# Nanobody substitutions against an Actinomycetes cold-shock protein

The target is a cold-shock protein from an Actinomycetes bacterium, or possibly one domain of it.

Target sequence: MPQGTIKSYDTTSRSGVILDDQKRELAFDNDSFRHSGVRLFRIGQRVKYQLVGHAERAQVRDLTIVTL

Starting nanobody, numbered sequentially along the chain: QVKLQESGGGLVQPGGSLRLSCASSVPISDIYSMGWYRQAPGKQRELVAGITSDGDTKYADSVKGRFTISRDDAKNTVFLQMNSLTTEDTAVYYCNAYIFDIKLKGNYWGQGTQVTVSS

Co-folded model of the target and the binder:
Amino acid sequence: MPQGTIKSYDTTSRSGVILDDQKRELAFDNDSFRHSGVRLFRIGQRVKYQLVGHAERAQVRDLTIVTL
Amino acid sequence: QVKLQESGGGLVQPGGSLRLSCASSVPISDIYSMGWYRQAPGKQRELVAGITSDGDTKYADSVKGRFTISRDDAKNTVFLQMNSLTTEDTAVYYCNAYIFDIKLKGNYWGQGTQVTVSS
Repeated sequence: MPQGTIKSYDTTSRSGVILDDQKRELAFDNDSFRHSGVRLFRIGQRVKYQLVGHAERAQVRDLTIVTL
Repeated sequence: QVKLQESGGGLVQPGGSLRLSCASSVPISDIYSMGWYRQAPGKQRELVAGITSDGDTKYADSVKGRFTISRDDAKNTVFLQMNSLTTEDTAVYYCNAYIFDIKLKGNYWGQGTQVTVSS
């Protein structure tokens, strides 16, 4: 399961950026986490997610916080 | 900075087979979504087949059962096996990678390889 770190999060748009372990930046939005029980993200939080879809329909899904 | 090189195109008789290859300048294990598109004269470019790093595949209805997309991370290559070719498969075939990284986000295309099915 892919993991990364929250680089940014905007509470108004409910969107942000994950920095993956190879320092690539992945955009996410409300659809990425609306069913995961997370109310908001903080910069620096460790997260796990799935990538789904093909080409420009590819998106981050099931985004949630990795608890220790 | 992603560079894609297609090979394996050519002239083939109807009912024949070809195998297209697409080599990448970066590890394909780092590319989530890759695929093959084609464009015949006077037509728009259309999806032929797609594959994700998780192995999920999709195909255009016109090629299902005849074409197979696959990936080999060790060879850093995506393949399109084309069987039972017809003249309607004649087109330039393009390899595609979709980059998810915000800095590079978008589609990256190879130069294309001509496939001609003719008796």

Nothing here has been measured: all structures and effects on binding are computed predictions.

## p.Asp101Leu

Binder Asp101, in CDR3, lies against target Arg24 and hydrogen-bonds to the backbone of target Glu25. The predicted affinity of the leucine variant comes out behind that of the template, meaning the best design so far, here the starting nanobody.

The variant has no reliable modelled placement and is dropped. Leucine cannot hydrogen-bond through its side chain, which may explain the loss.

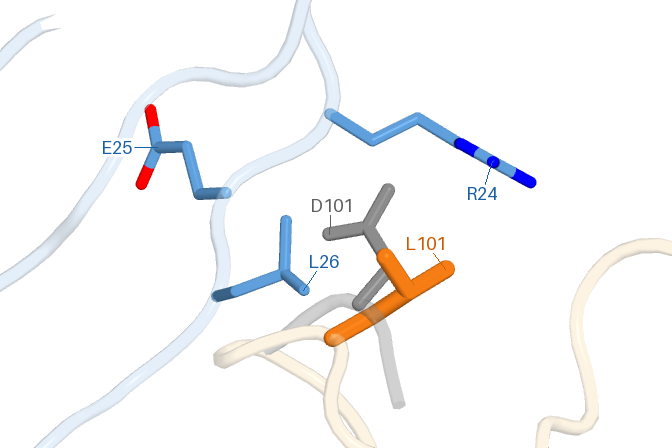
Binder p.Asp101Leu near target Arg24, Glu25 and Leu26, with the old side chain gray, the new one orange and target residues blue. Only one of the repeated predictions is pictured each time, with dashes for its possible hydrogen bonds; the text counts only contacts that most of the models share.

## p.Phe100Glu

In CDR3, binder Phe100 rests on a largely nonpolar patch of target Leu26, Leu51, Ala58, Gln59 and Val60. With glutamate here, the design is predicted to underperform the template by a wide margin.

Its binding position is uncertain, but burying a charge among these side chains is probably costly. Phe100 stays.

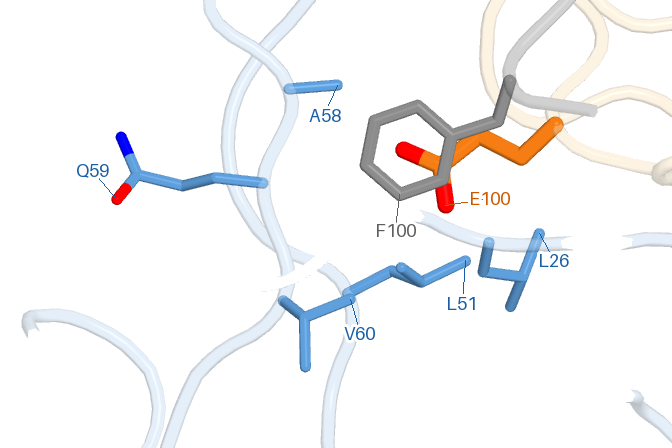
Binder p.Phe100Glu overlaid on the template's pose, with target Leu26, Leu51, Ala58, Gln59 and Val60.

## p.Asp30Trp

Binder Asp30, in CDR1, touches target Arg24 and hydrogen-bonds to it through its own backbone. Predicted affinity with tryptophan is improved, and this variant becomes the template.

Trp30 lies against Arg24, although the backbone bond is no longer seen. A broad aromatic ring suits arginine's flat, charged end, so better packing plausibly outweighs that loss.

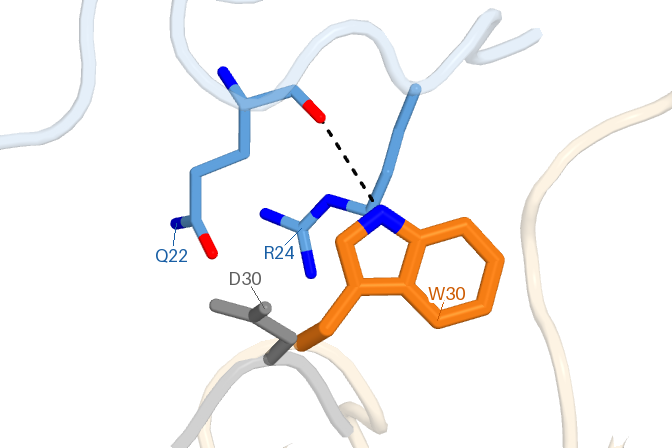
Binder p.Asp30Trp beside target Gln22 and Arg24.

## p.Lys58Ser

Binder Lys58, in CDR2, leans on His54 in a target loop. The serine variant's computed affinity falls far behind the template's, so lysine is kept.

No dependable complex emerges to show why. Serine may simply be too short to reach the histidine.

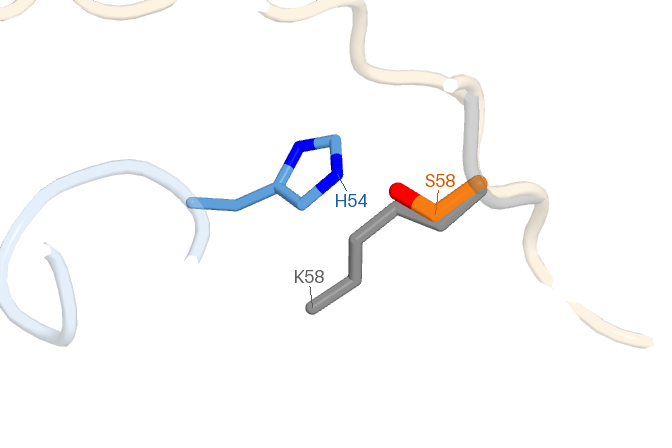
Binder p.Lys58Ser overlaid on the template's pose, with target His54.

## p.Asp56Val

Binder Asp56, also in CDR2, hydrogen-bonds to target His54. The valine substitution is predicted to underperform the template and is set aside.

Val56 makes no lasting contact with the target. The likely cost is the hydrogen bond, which a nonpolar side chain cannot replace.

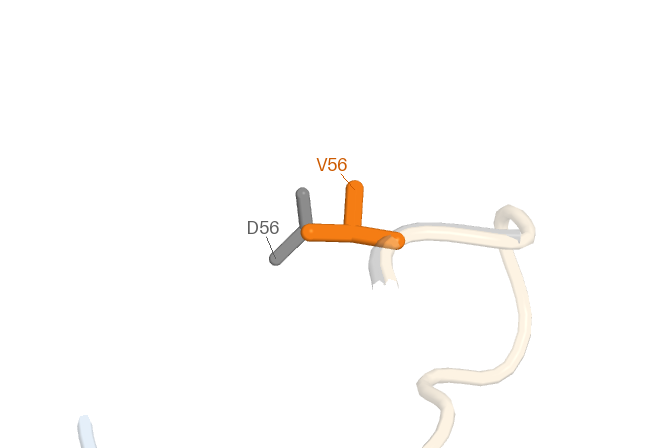
Binder p.Asp56Val, with the old binder overlaid on the new pose and no target residue near enough to draw.

## p.Tyr32Ile and p.Ile102Asn

Binder Tyr32, in CDR1, hydrogen-bonds to the backbone of target Leu51 and Gly53 and nestles against Leu51 and Ala58. Binder Ile102, in CDR3, covers target strand residues Val17, Glu25 and Ala27, pairing backbone to backbone with Glu25. Expected affinity with both substitutions is severely compromised, and neither is kept.

The variant cannot be placed with confidence. Losing either the tyrosine hydroxyl or the isoleucine's nonpolar surface could be responsible.

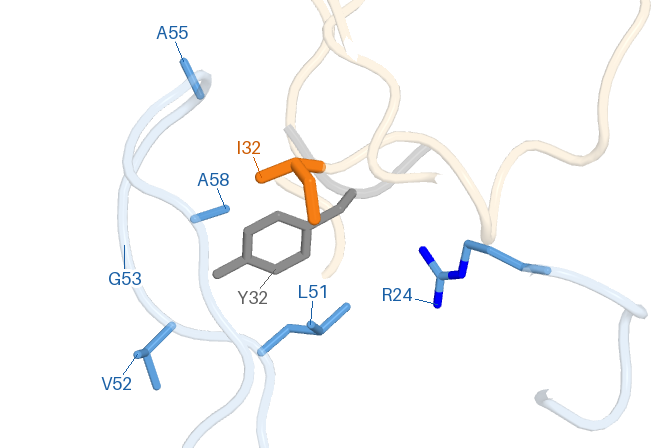
Binder p.Tyr32Ile among target Arg24, Leu51, Val52, Gly53, Ala55 and Ala58.

## p.Tyr98Gly

Binder Tyr98, in CDR3, sits against target loop residues Ala55 and Glu56. Set against the template, the glycine variant comes out far behind in predicted affinity and is discarded.

Its contacts are unresolved. Glycine removes the ring and loosens the backbone, either of which might unsettle CDR3.

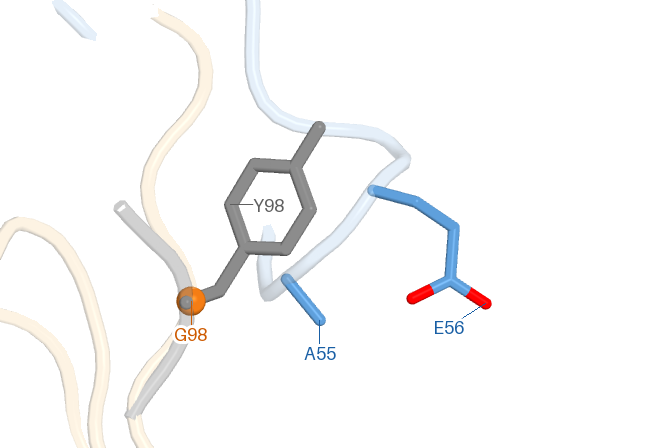
Binder p.Tyr98Gly overlaid on the template's pose, with target Ala55 and Glu56.

## p.Ile102Trp

Here binder Ile102, which spans target Val17, Glu25 and Ala27, changes alone. The tryptophan variant is modelled as greatly underperforming the template, so isoleucine remains.

There is no trustworthy bound structure. The large ring may not fit while the two backbones stay paired, suggesting that hydrophobicity alone is not enough.

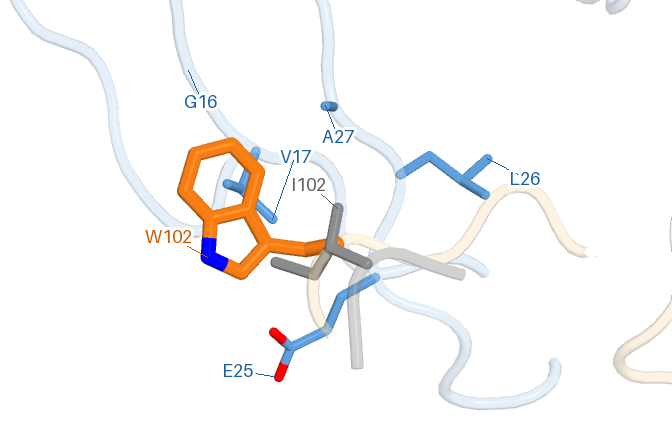
Binder p.Ile102Trp near target Val17, Glu25, Leu26 and Ala27.

## p.Tyr32Ile and p.Asn107Asp

Binder Tyr32 engages target Leu51, Gly53 and Ala58, whereas binder Asn107, in CDR3, only grazes target Glu56. Predicted affinity for this pair is sharply reduced, and the template stands.

No convincing placement is found. Both variants containing p.Tyr32Ile fare poorly, which casts suspicion on it, but binder Asp107 could also repel target Glu56.

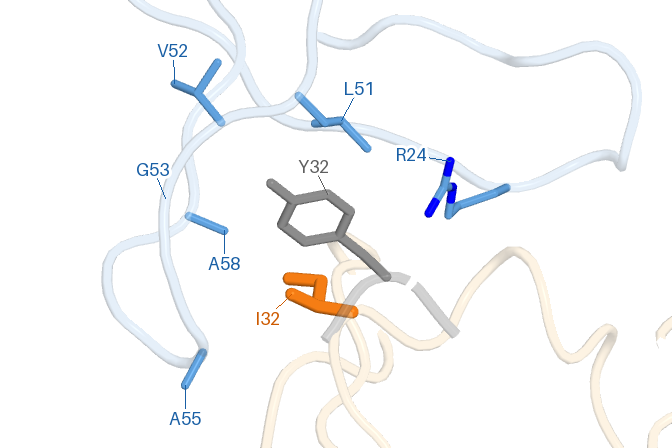
Binder p.Tyr32Ile with target Leu51, Val52, Gly53 and Ala58 among its neighbours.

## p.Tyr32His and p.Tyr98Met

Two binder tyrosines change together: Tyr32, which meets target Leu51, Gly53 and Ala58, and Tyr98, which meets target Ala55 and Glu56. The variant's computed affinity trails far behind the template's, and both tyrosines stay.

Without a reliable pose, the cause is unclear. Histidine may fall short of the target backbone, and methionine lacks a flat packing face.

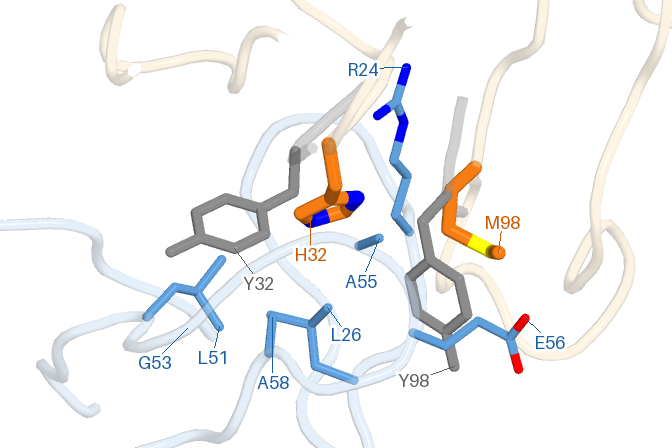
Binder p.Tyr32His and p.Tyr98Met near target Leu51, Gly53, Ala55, Glu56 and Ala58.

## p.Ser33Asn and p.Phe100Leu

Binder Ser33, in CDR1, touches target His54 and hydrogen-bonds to the Ala55 backbone, while binder Phe100 covers the nonpolar patch. This substitution set is predicted to underperform the template and is not adopted.

Asn33 keeps serine's contacts and adds a hydrogen bond to His54, while Leu100 reaches only target Leu51 and Ala58. Binder Trp30 gains contact with target Lys23, and binder Ile102 with target Leu26. However, binder Tyr32 loses its bond to Leu51, and His54 loses both its packing with binder Thr52 and its bond to binder Asp56. These losses may outweigh the gains, though neither substitution can be singled out.

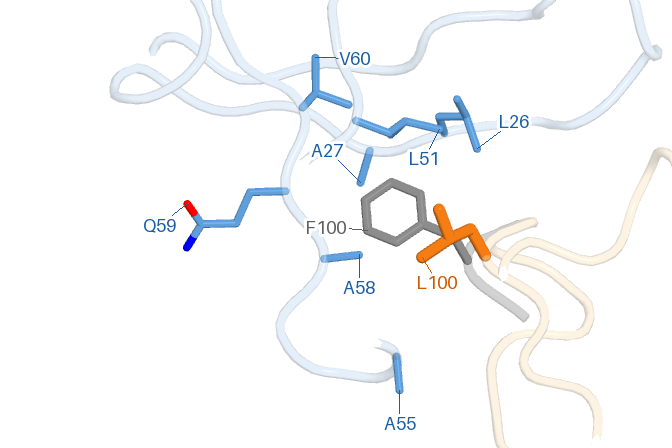
Binder p.Phe100Leu near target Leu26, Leu51, Ala58, Gln59 and Val60.

## p.Lys58Arg

Binder Lys58, resting against target His54, becomes arginine. Predicted affinity is essentially unaltered, and the template keeps lysine.

Arg58 preserves the packing and adds a hydrogen bond to His54 without evident benefit. Together with the serine result, this suggests that length, positive charge or both matter here.

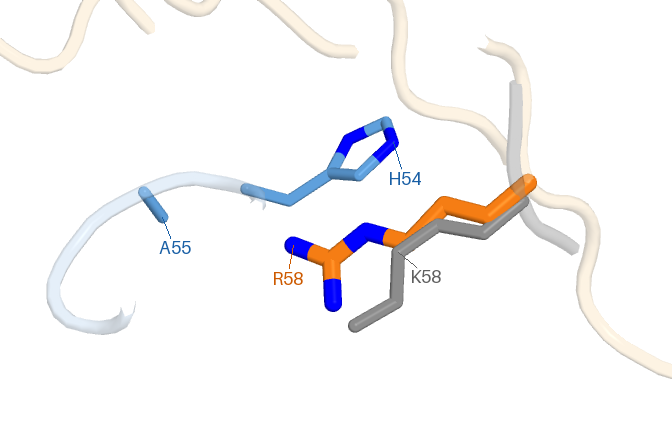
Binder p.Lys58Arg beside target His54 and Ala55.

## p.Tyr32Phe and p.Ser33Gln

Binder Tyr32 bonds to the target backbone at Leu51 and Gly53, while binder Ser33 bonds to it at Ala55 and touches His54. The double variant comes out behind the template in modelled affinity and is dropped.

Phe32 still meets target Leu51 and Ala58 but, lacking a hydroxyl, makes no hydrogen bonds. Gln33 touches His54 and bonds to it and to the Gly53 and Ala55 backbone, and binder Asn107 gains a bond to target Glu56. Meanwhile, binder Thr52, Asp56 and Lys58 all lose their His54 contacts. As with asparagine, a larger residue at position 33 may displace CDR2, although the missing hydroxyl could matter as much.

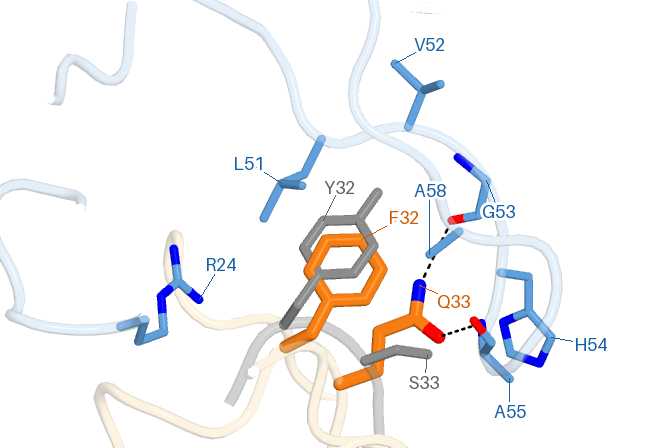
Binder p.Tyr32Phe and p.Ser33Gln near target Leu51, Gly53, His54, Ala55 and Ala58.

## p.Tyr98Pro

Proline replaces binder Tyr98, the ring against target Ala55 and Glu56. The variant is expected to underperform the template heavily, so tyrosine is retained.

Its placement is too uncertain to interpret. Glycine and proline have opposite effects on flexibility yet both fare badly, which points to the missing ring, though each could also distort the backbone.

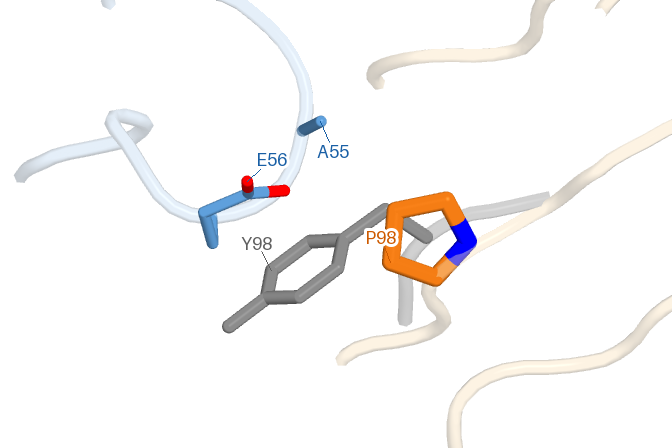
Binder p.Tyr98Pro overlaid on the template's pose, with target Ala55 and Glu56.

## p.Ser29Thr and p.Phe100Val

Binder Ser29, in CDR1, only brushes target Gln22 and Arg24, while binder Phe100 contacts target Leu26, Leu51, Ala58, Gln59 and Val60. Predicted affinity for the pair is greatly improved, and both substitutions join p.Asp30Trp in the template.

Thr29 makes a backbone hydrogen bond to Arg24. Val100 touches only Leu26, which binder Ile102 now reaches too. A compact, branched residue might let CDR3 settle against the target strand, while threonine might steady CDR1. Neither substitution is tested alone, and the contacts do not fully explain so large a gain.

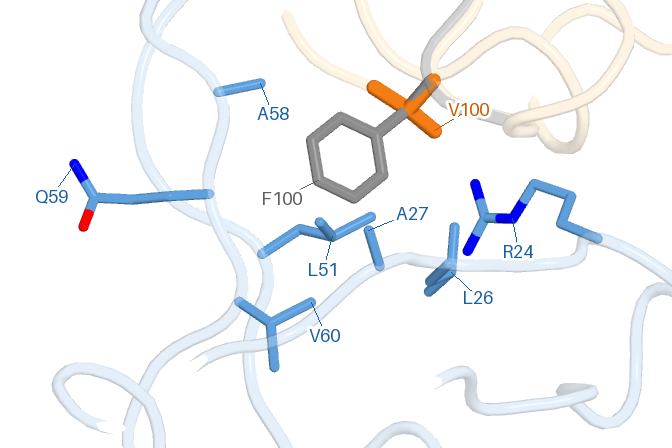
Binder p.Phe100Val near target Leu26, Leu51, Ala58, Gln59 and Val60.

## p.Tyr32Asn and p.Gly50Leu

In this template, binder Tyr32 bonds to the backbone of target Leu51, Val52 and Gly53 and lies against Leu51 and Ala58. Binder Gly50, in CDR2, scarcely reaches target His54. The variant's predicted affinity comes out far behind, and neither substitution is kept.

Asn32 instead touches His54 and bonds to the target's Ala55 backbone, while Leu50 finds no stable contact. Binder Trp30 picks up target Lys23, but binder Ser33 loses its bond to Ala55, and binder Asp56 and Lys58 lose His54. Either the redirected Asn32 or the bulk of Leu50 could disrupt the hold on this loop.

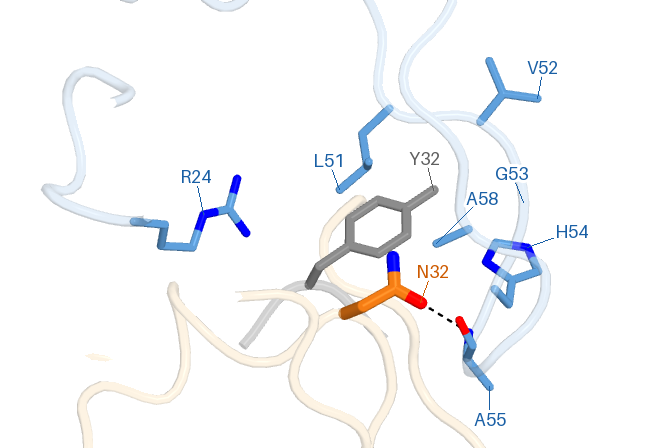
Binder p.Tyr32Asn near target Leu51, Val52, Gly53, His54 and Ala55.

## The design with p.Ser29Thr, p.Asp30Trp and p.Phe100Val

The best design overall carries these three substitutions and is predicted to bind far better than the starting nanobody, with a confidently modelled interface.

Final sequence: QVKLQESGGGLVQPGGSLRLSCASSVPITWIYSMGWYRQAPGKQRELVAGITSDGDTKYADSVKGRFTISRDDAKNTVFLQMNSLTTEDTAVYYCNAYIVDIKLKGNYWGQGTQVTVSS

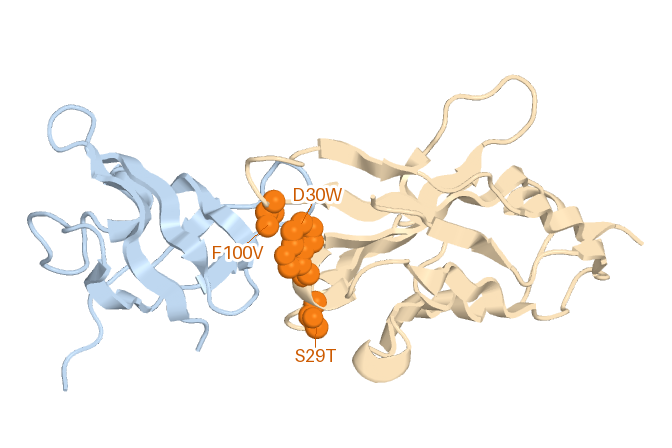
The whole final complex, with the target pale blue, the binder pale orange and side chains that differ from the start as orange spheres.

## What the predictions favor

Around target Gln22 and Arg24, the predictions favor tryptophan at binder position 30, which touches both in the final design. Along the target strand from Arg24 to Ala27, they favor a hydrogen-bonding aspartate at binder position 101 and a medium-sized aliphatic residue at 102. Position 100 appears to need a nonpolar side chain, with valine doing best in combination with Thr29. Binder Lys103 forms a salt bridge with target Glu25 but sits near the like-charged target Lys7, and no variant tests it.

From target Leu51 to Ala58, the predictions favor tyrosine at binder position 32 for hydrogen bonds to the backbone, and at 98 for packing. They also favor a small serine at 33, with target His54 held by binder Thr52, Asp56 and a long, basic residue at 58.

They argue against a negative charge at binder position 100, a bulky ring at 102, nonpolar replacements for Asp56 or Asp101, shortening Lys58 and removing either tyrosine. New hydrogen bonds are not expected to help when they come at the cost of the CDR2 contacts with target His54.